Scientist: The target is a YlbF family regulator from Flavobacteriales, with this sequence: MDIDGFRAELETRLLIEKEYIIQELSSIDDDQERLELLGKFNEKYKELIKRLANENGIELNAPYQNKSNPSNSENLSYEQIILGKTMSIYEKLVEELYEEIAMIRKHKH

The starting minibinder is: SPPTLIEQYQEWKNAVKEAKKEIKKAKSQKQIDELFERLLGKISSPEPQDAFETYFIGIIGYYGN

Here is the predicted structure of the unmutated complex.
């Protein structure tokens, strides 16, 4: 799986996790509990990256560049590259969750 | 009194915005580490702090090429 395929699969799985968080938000009226749910979403993002990497034989701590120093002193890791390529997805979905919370707090009928 | 959820999100967004701007100026790992610690200190709750750490790793990956 290349990075673009990794990103696409991650987005699919994150959308599912976002829907679960939205369902849980409907039963919560305390801001600390809402904040904890948003923290759970960040945990799911990290967990899904680890899971997808494992499924595809990607060593997250390994250097991304093949010709770099074998001791890996300065090279970007696969984790850094993957997070760099996927953070726009995460940021968009977090923003959508905050917007959902703002709508709920308005107490719309 | 603790900051509201909206204030905590704004703290996180502001930290991310500044990280994107300042990471381009950092020329050493020491400067990157100092940038991270300074910006993390602007976020007052552990959940958005953890999210910022995750995002900062991504910023390094995006701008470090």
């Amino acid at each position: 799986m290349d990075i673009d395929g990794f990103r696409a699969e991650l987005e699919t799985r994150l959308l599912i996790e976002k829907e679960y968080i939205i369902q849980e938000l409907s039963s919560i009226d305390d801001d600390q509990e809402r904040l904890e749910l948003l923290g759970k979403f960040n945990e799911k993002y990290k967990e899904l990256i680890k899971r997808l990497a494992n499924e595809n034989g990607i060593e997250l701590n390994a250097p991304y560049q093949n010709k770099s120093n074998p001791s890996n002193s300065e090279n970007l890791s696969y984790e850094q590259i993957i997070l760099g390529k996927t953070m726009s997805i995460y940021e968009k979905l977090v923003e959508e969750l905050y917007e959902e919370i703002a709508m709920i707090r308005k107490h719309k009928h | 009194s603790p900051p509201t959820l909206i204030e905590q999100y704004q703290e996180w967004k502001n930290a991310v915005k500044e990280a994107k701007k300042e990471i381009k100026k950092a020329k050493s790992q020491k400067q990157i580490d100092e940038l991270f610690e300074r910006l993390l200190g602007k976020i007052s709750s552990p959940e958005p702090q953890d999210a910022f750490e995750t995002y900062f790793i991504g910023i390094i990956g995006y701008y470090g090429n």

Colleague: All the structures and outcomes here come from computation, and none is an experimental measurement.

Scientist: How does the I57Q mutant, in the binder's third helix, stack up against the starting design?

Colleague: Ahead of it in predicted binding. The isoleucine rests against the target's Q80 and L83, whereas glutamine trades that packing for a hydrogen bond to Q80. A polar partner seems to suit the target's amide. I57Q goes into the working design.

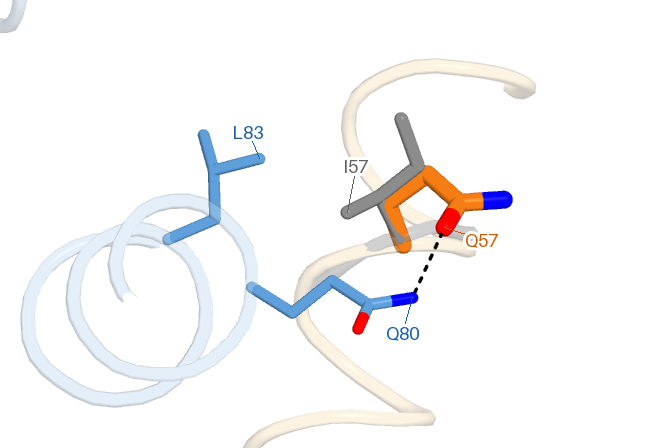
Binder substitution I57Q, with the old side chain in gray, the new one in orange, and target residues Q80 and L83 in blue. In every panel, a dashed line is a polar contact in that particular model; some don't hold up in repeat predictions, and the text doesn't count them.

Scientist: Tell me whether Y55A, in the same helix, leaves binding better or worse than in the working design.

Colleague: Neither; predicted binding is about equal. Tyrosine lies against the target's M87, Y90 and E91 and hydrogen-bonds to E91, while alanine only grazes M87. The contacts don't explain why losing the ring costs so little. Y55 stays.

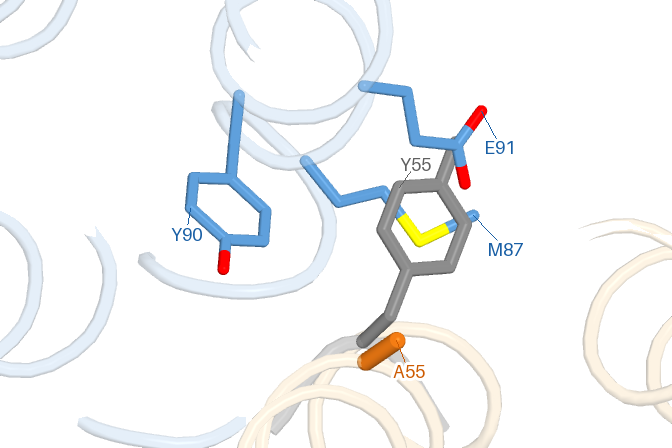
Binder substitution Y55A, with target residues M87, Y90 and E91.

Scientist: How would T54Y, next door, change the interaction with the target?

Colleague: It is predicted to weaken it. Threonine hydrogen-bonds to the target's N42 and sits against Y45 and K46. Tyrosine keeps that packing, reaches the target's L83 and hydrogen-bonds to E79, but loses the bond to N42. A hydroxyl close to the helix may be worth more than those distant contacts, and T54 is kept.

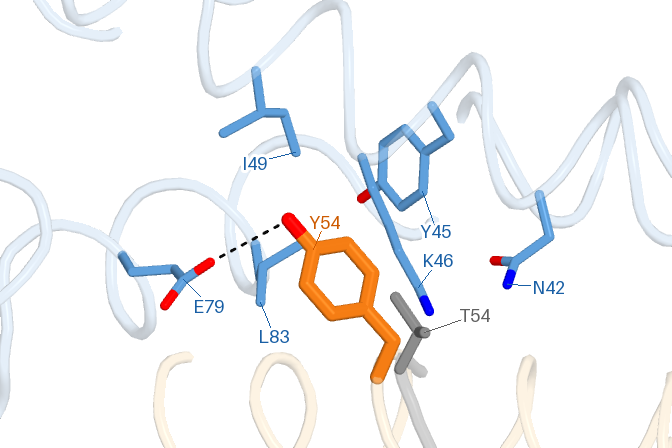
Binder substitution T54Y, with target residues including N42, Y45, K46, E79 and L83.

Scientist: Does D50G, earlier in the third helix, make this binder stickier?

Colleague: No, far less sticky in the prediction. Aspartate and glycine alike only brush the target's N42 here, though the binder's neighboring A51 loses its packing against that residue. Glycine's flexibility may unsettle the helix, but the direct contacts don't account for so large a drop. D50 remains.

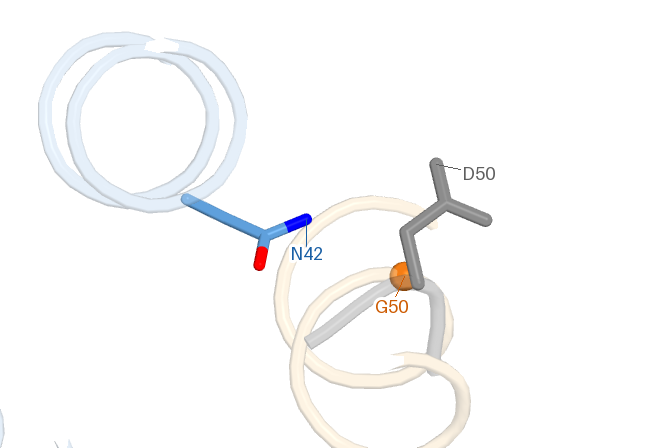
Binder substitution D50G, with target residue N42.

Scientist: Is binding better after I59S, farther along that helix, or not?

Colleague: Not. It's predicted to be far worse. Isoleucine leans on the target's M87, whereas serine finds no lasting contact, and the binder adopts a different pose. That nonpolar contact may help hold the helix in position, a job a small polar side chain would do poorly. The working design keeps I59.

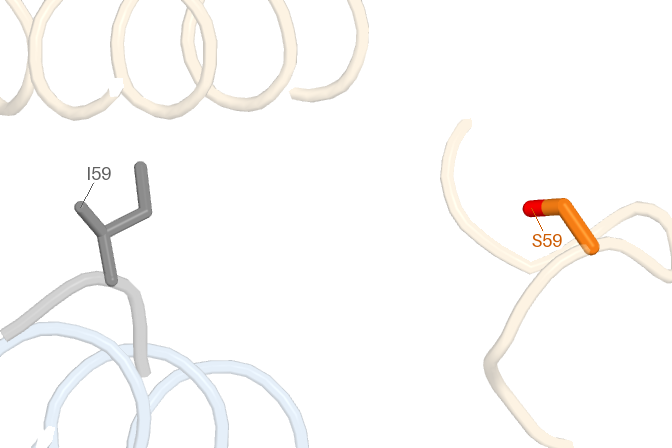
Binder substitution I59S, with the old binder laid onto the new pose and no target residue near enough to draw.

Scientist: True or false: A51K, also in the third helix, makes this a weaker binder.

Colleague: True, modelled binding becomes much weaker. Alanine sits against the target's N42. Lysine keeps that contact and reaches the target's Y98, packing against it and forming a hydrogen bond. Elsewhere, binder K13 gains a salt bridge to target E95, binder E47 swaps its hydrogen bond from target Q32 to the backbone of G39, and binder L5 leaves target R34. Placing a charge near the target's nonpolar L38 and V94 may cost more than the new bonds repay. A51K is set aside.

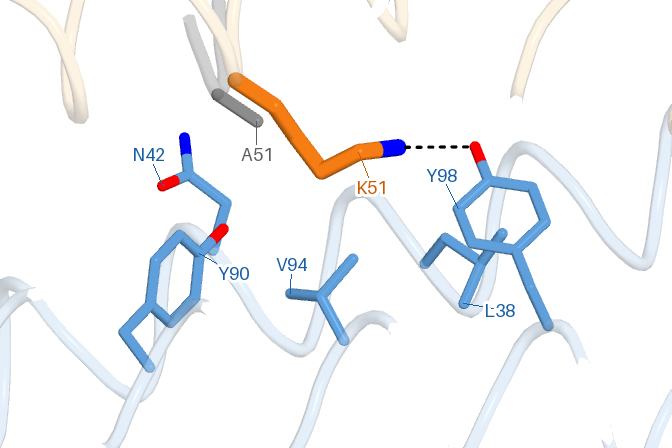
Binder substitution A51K, with target residues L38, N42, Y90, V94 and Y98.

Scientist: Where does G64L, at the end of the third helix, stand against the working design?

Colleague: Ahead of it on computed binding. Both glycine and leucine only skim the target's L76, so the contacts offer no clear reason. Leucine favors a helix more than glycine does and might steady this end of the binder. G64L is carried forward with I57Q.

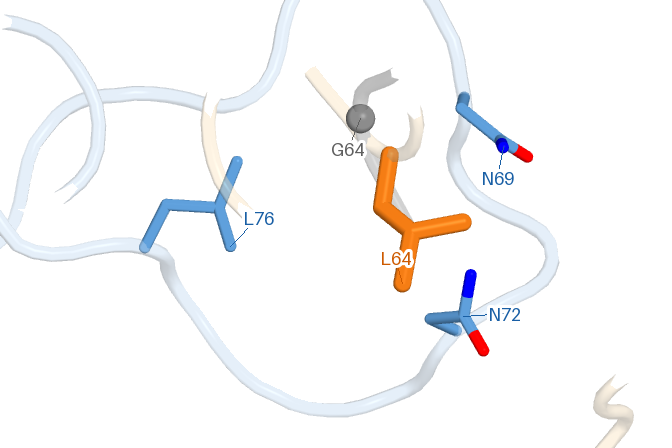
Binder substitution G64L, with target residues N69, N72 and L76.

Scientist: Tell me whether shortening the binder's new glutamine, with Q57N, leaves binding better or worse.

Colleague: Worse, according to the prediction. Asparagine still hydrogen-bonds to the target's Q80 and also packs against it, so simply having that bond isn't enough. Glutamine's extra length may allow a more comfortable geometry. Q57 stays.

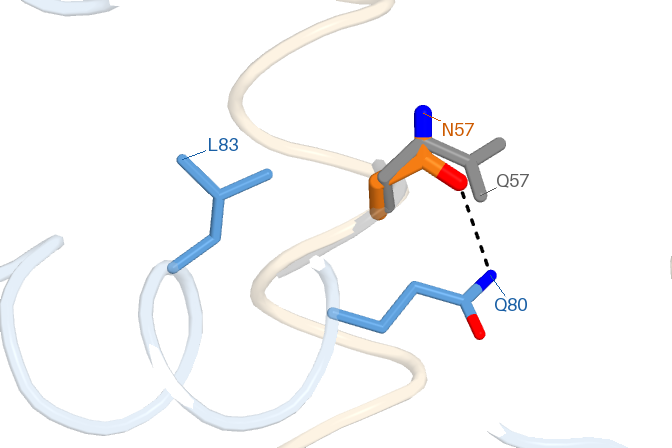
Binder substitution Q57N, with target residues Q80 and L83.

Scientist: How would A51I change the interaction?

Colleague: It likely wouldn't, as predicted binding is about level. Where alanine meets just the target's N42, isoleucine adds L38, Y90 and V94. Binder W12 also picks up target V94, but binder L5 loses target Y98 and I101. The gains and losses may cancel, or isoleucine's branching near the backbone may fit awkwardly. The substitution isn't kept.

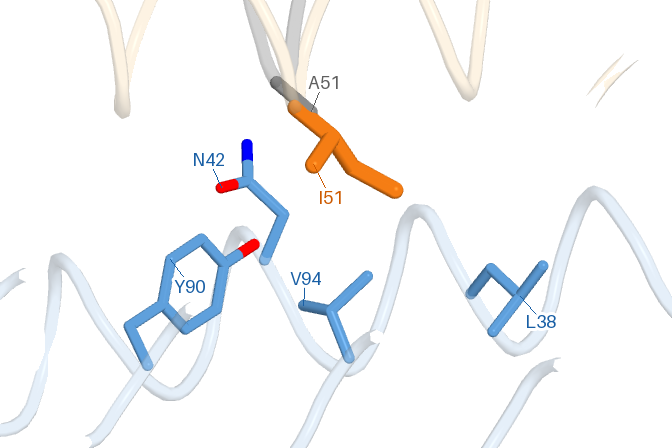
Binder substitution A51I, with target residues L38, N42, Y90 and V94.

Scientist: Does D50Q make the binder stickier to the target?

Colleague: No, it's expected to be much less sticky. Aspartate lies near the like charge of the target's E43. Glutamine removes that repulsion but makes only glancing contact with target N42, and binder Y55 slips off target Y90. Since glycine also fares badly, something particular to aspartate seems to matter. It forms a salt bridge with the target's K46 in the starting model, but not consistently in others, so the reason is uncertain. D50 is retained.

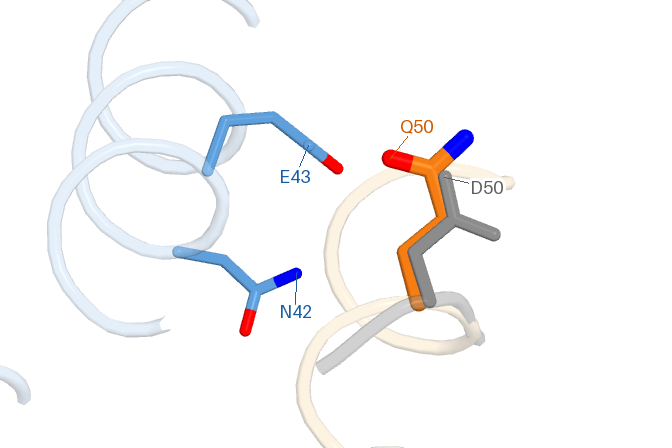
Binder substitution D50Q, with target residues N42 and E43.

Scientist: Is binding better after A51M, or not?

Colleague: Better, yes, as modelled. Methionine keeps alanine's contact with the target's N42 and extends to L38 and V94. Being uncharged, unlike lysine, and unbranched, unlike isoleucine, it may settle more easily against this nonpolar patch. A51M joins I57Q and G64L in the working design.

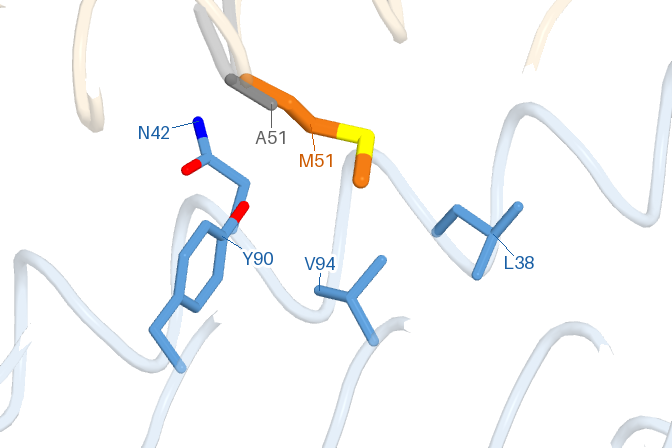
Binder substitution A51M, with target residues L38, N42, Y90 and V94.

Scientist: True or false: M51Y, at that same position, weakens binding.

Colleague: True, and the predicted loss is large. Tyrosine still meets the target's L38 and N42, but exchanges V94 for Y98 and hydrogen-bonds to the backbone of L38 and G39. Binder E47 also loses its packing against target G39. The rigid ring and its polar tip probably suit this space less well than a pliable nonpolar chain. M51 stays.

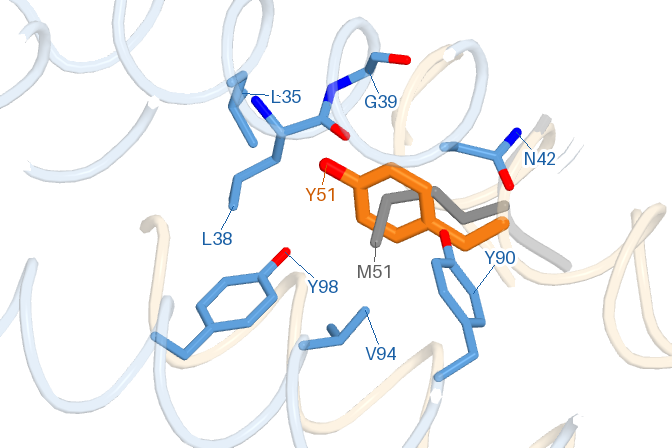
Binder substitution M51Y, with target residues including L38, G39, N42, V94 and Y98.

Scientist: How does the S45F mutant, in the loop before the third helix, compare with the working design?

Colleague: It falls behind in predicted binding. Serine hardly reaches the target's L35, while phenylalanine lies against it, and binder W12 gains contact with target V94. Those additions don't explain a loss, though the loop may prefer a small polar residue. S45 is kept.

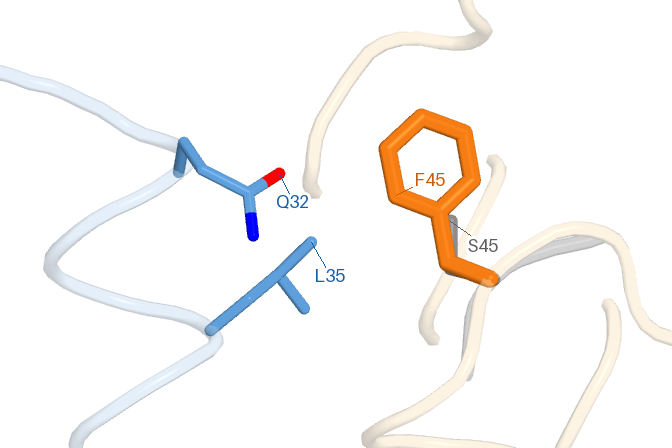
Binder substitution S45F, with target residues Q32 and L35.

Scientist: Tell me whether D33N, in the second helix, leaves binding better or worse.

Colleague: Neither; computed binding looks about the same. Neither side chain has a persistent contact with the target, which probably explains why removing the charge matters little. The working design is unchanged.

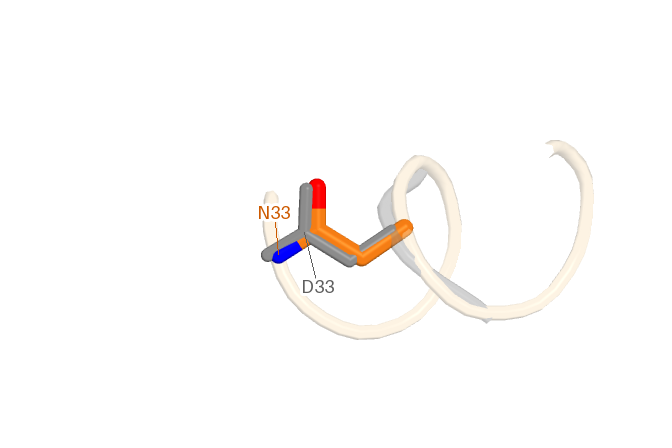
Binder substitution D33N, with no target residue near enough to draw.

Scientist: What would I6D, in the first helix, do to the interaction?

Colleague: It is predicted to strengthen it. Isoleucine only brushes the target's R105, whereas aspartate forms a salt bridge with it and a hydrogen bond to target Y98. Binder L5 shifts from target Y98 and I101 to R105, and binder W12 meets target V94. A carboxylate seems well matched to the positive charge and hydroxyl here. I6D enters the working design.

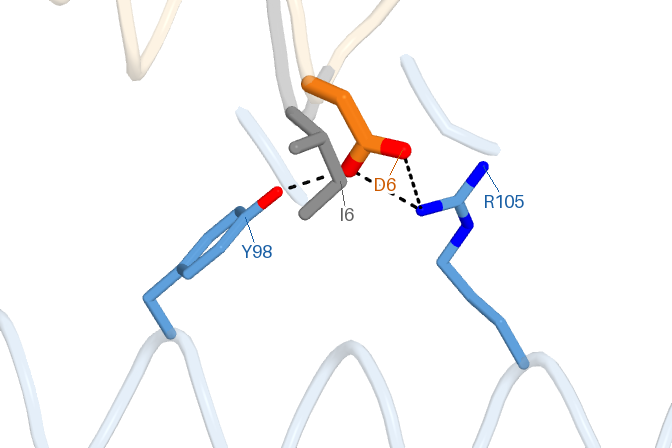
Binder substitution I6D, with target residues Y98 and R105.

Scientist: Does G58Y, back in the third helix, make the binder stickier?

Colleague: No, far less sticky by prediction. Glycine sits lightly against the target's Q80, L83, G84 and M87. Tyrosine packs against L83, but binder Q57 loses its hydrogen bond to target Q80, and binder Y55 and I59 lose target Y90 and M87, respectively. The helices probably approach too closely here for a ring to fit without displacing its neighbors. G58 remains.

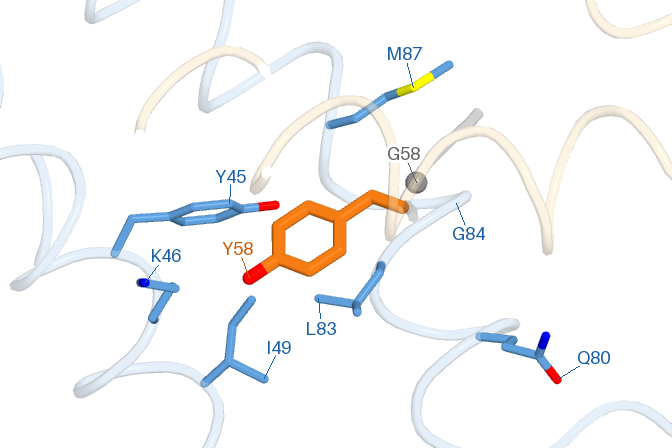
Binder substitution G58Y, with target residues including Q80, L83, G84 and M87.

Scientist: Is binding better after L5R, in the first helix, or not?

Colleague: Not. The prediction is far worse. Leucine nestles among the target's D31, R34, L35 and R105, while arginine meets only Q32 and L35. Binder E47 and P48 both lose target L35, and E47 loses its hydrogen bond to Q32. Binder D50 gains bonds to target N42 and K46, apparently without making up for this. The target's nearby arginines may repel the new positive charge. L5 stays.

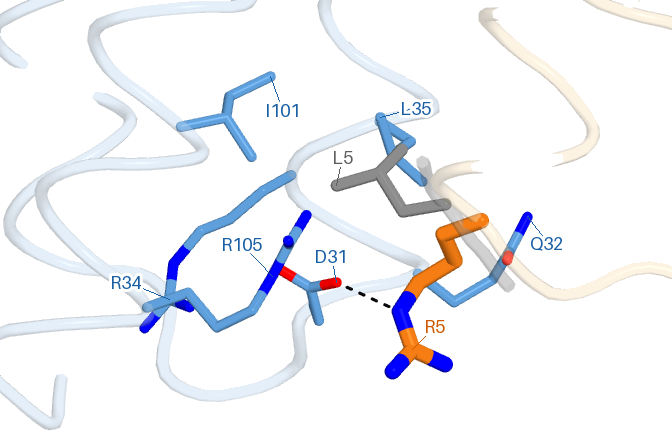
Binder substitution L5R, with target residues D31, Q32, R34, L35, I101 and R105.

Scientist: Which design comes out best overall?

Colleague: The one carrying I6D, A51M, I57Q and G64L, which is predicted to bind far better than the start, with a confidently modelled interface. Its sequence is: SPPTLDEQYQEWKNAVKEAKKEIKKAKSQKQIDELFERLLGKISSPEPQDMFETYFQGIIGYYLN

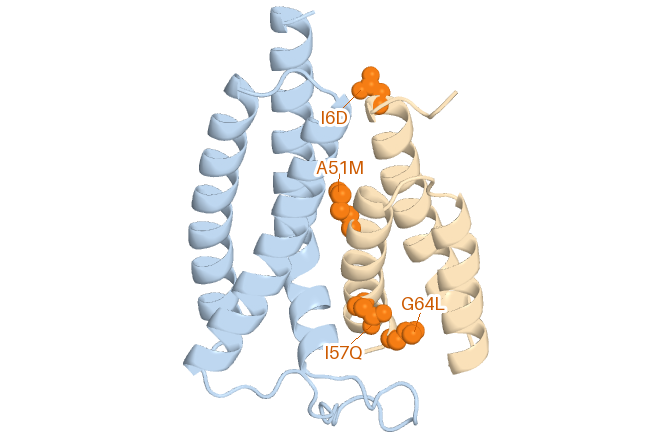
The whole final complex, with the target in pale blue, the binder in pale orange, and the side chains from I6D, A51M, I57Q and G64L as orange spheres.

Scientist: So what does this target want from a binder?

Colleague: The predictions favor an interface carried by the binder's third helix and the start of its first. In the first helix, they favor leucine at 5 against the target's L35 and its neighbors, and aspartate at 6 facing target Y98 and R105. In the third, they favor a flexible nonpolar methionine at 51 against target L38 and V94, threonine at 54 bonding to target N42, glutamine at 57 bonding to target Q80, and isoleucine at 59 on target M87. Glycine suits the close approach at 58. Aspartate at 50 and leucine at 64 are also preferred, for less clear reasons, while Y55A and D33N make little predicted difference.

On the binder, the predictions argue against positive charge at 5 or 51, aromatic rings at 45, 51, 54 or 58, glycine or glutamine at 50, a shorter amide at 57, and serine at 59. Several of those mutants add contacts yet lose predicted binding, so a side chain's fit, and its effect on its neighbors, appear to matter more than how much of the target it touches.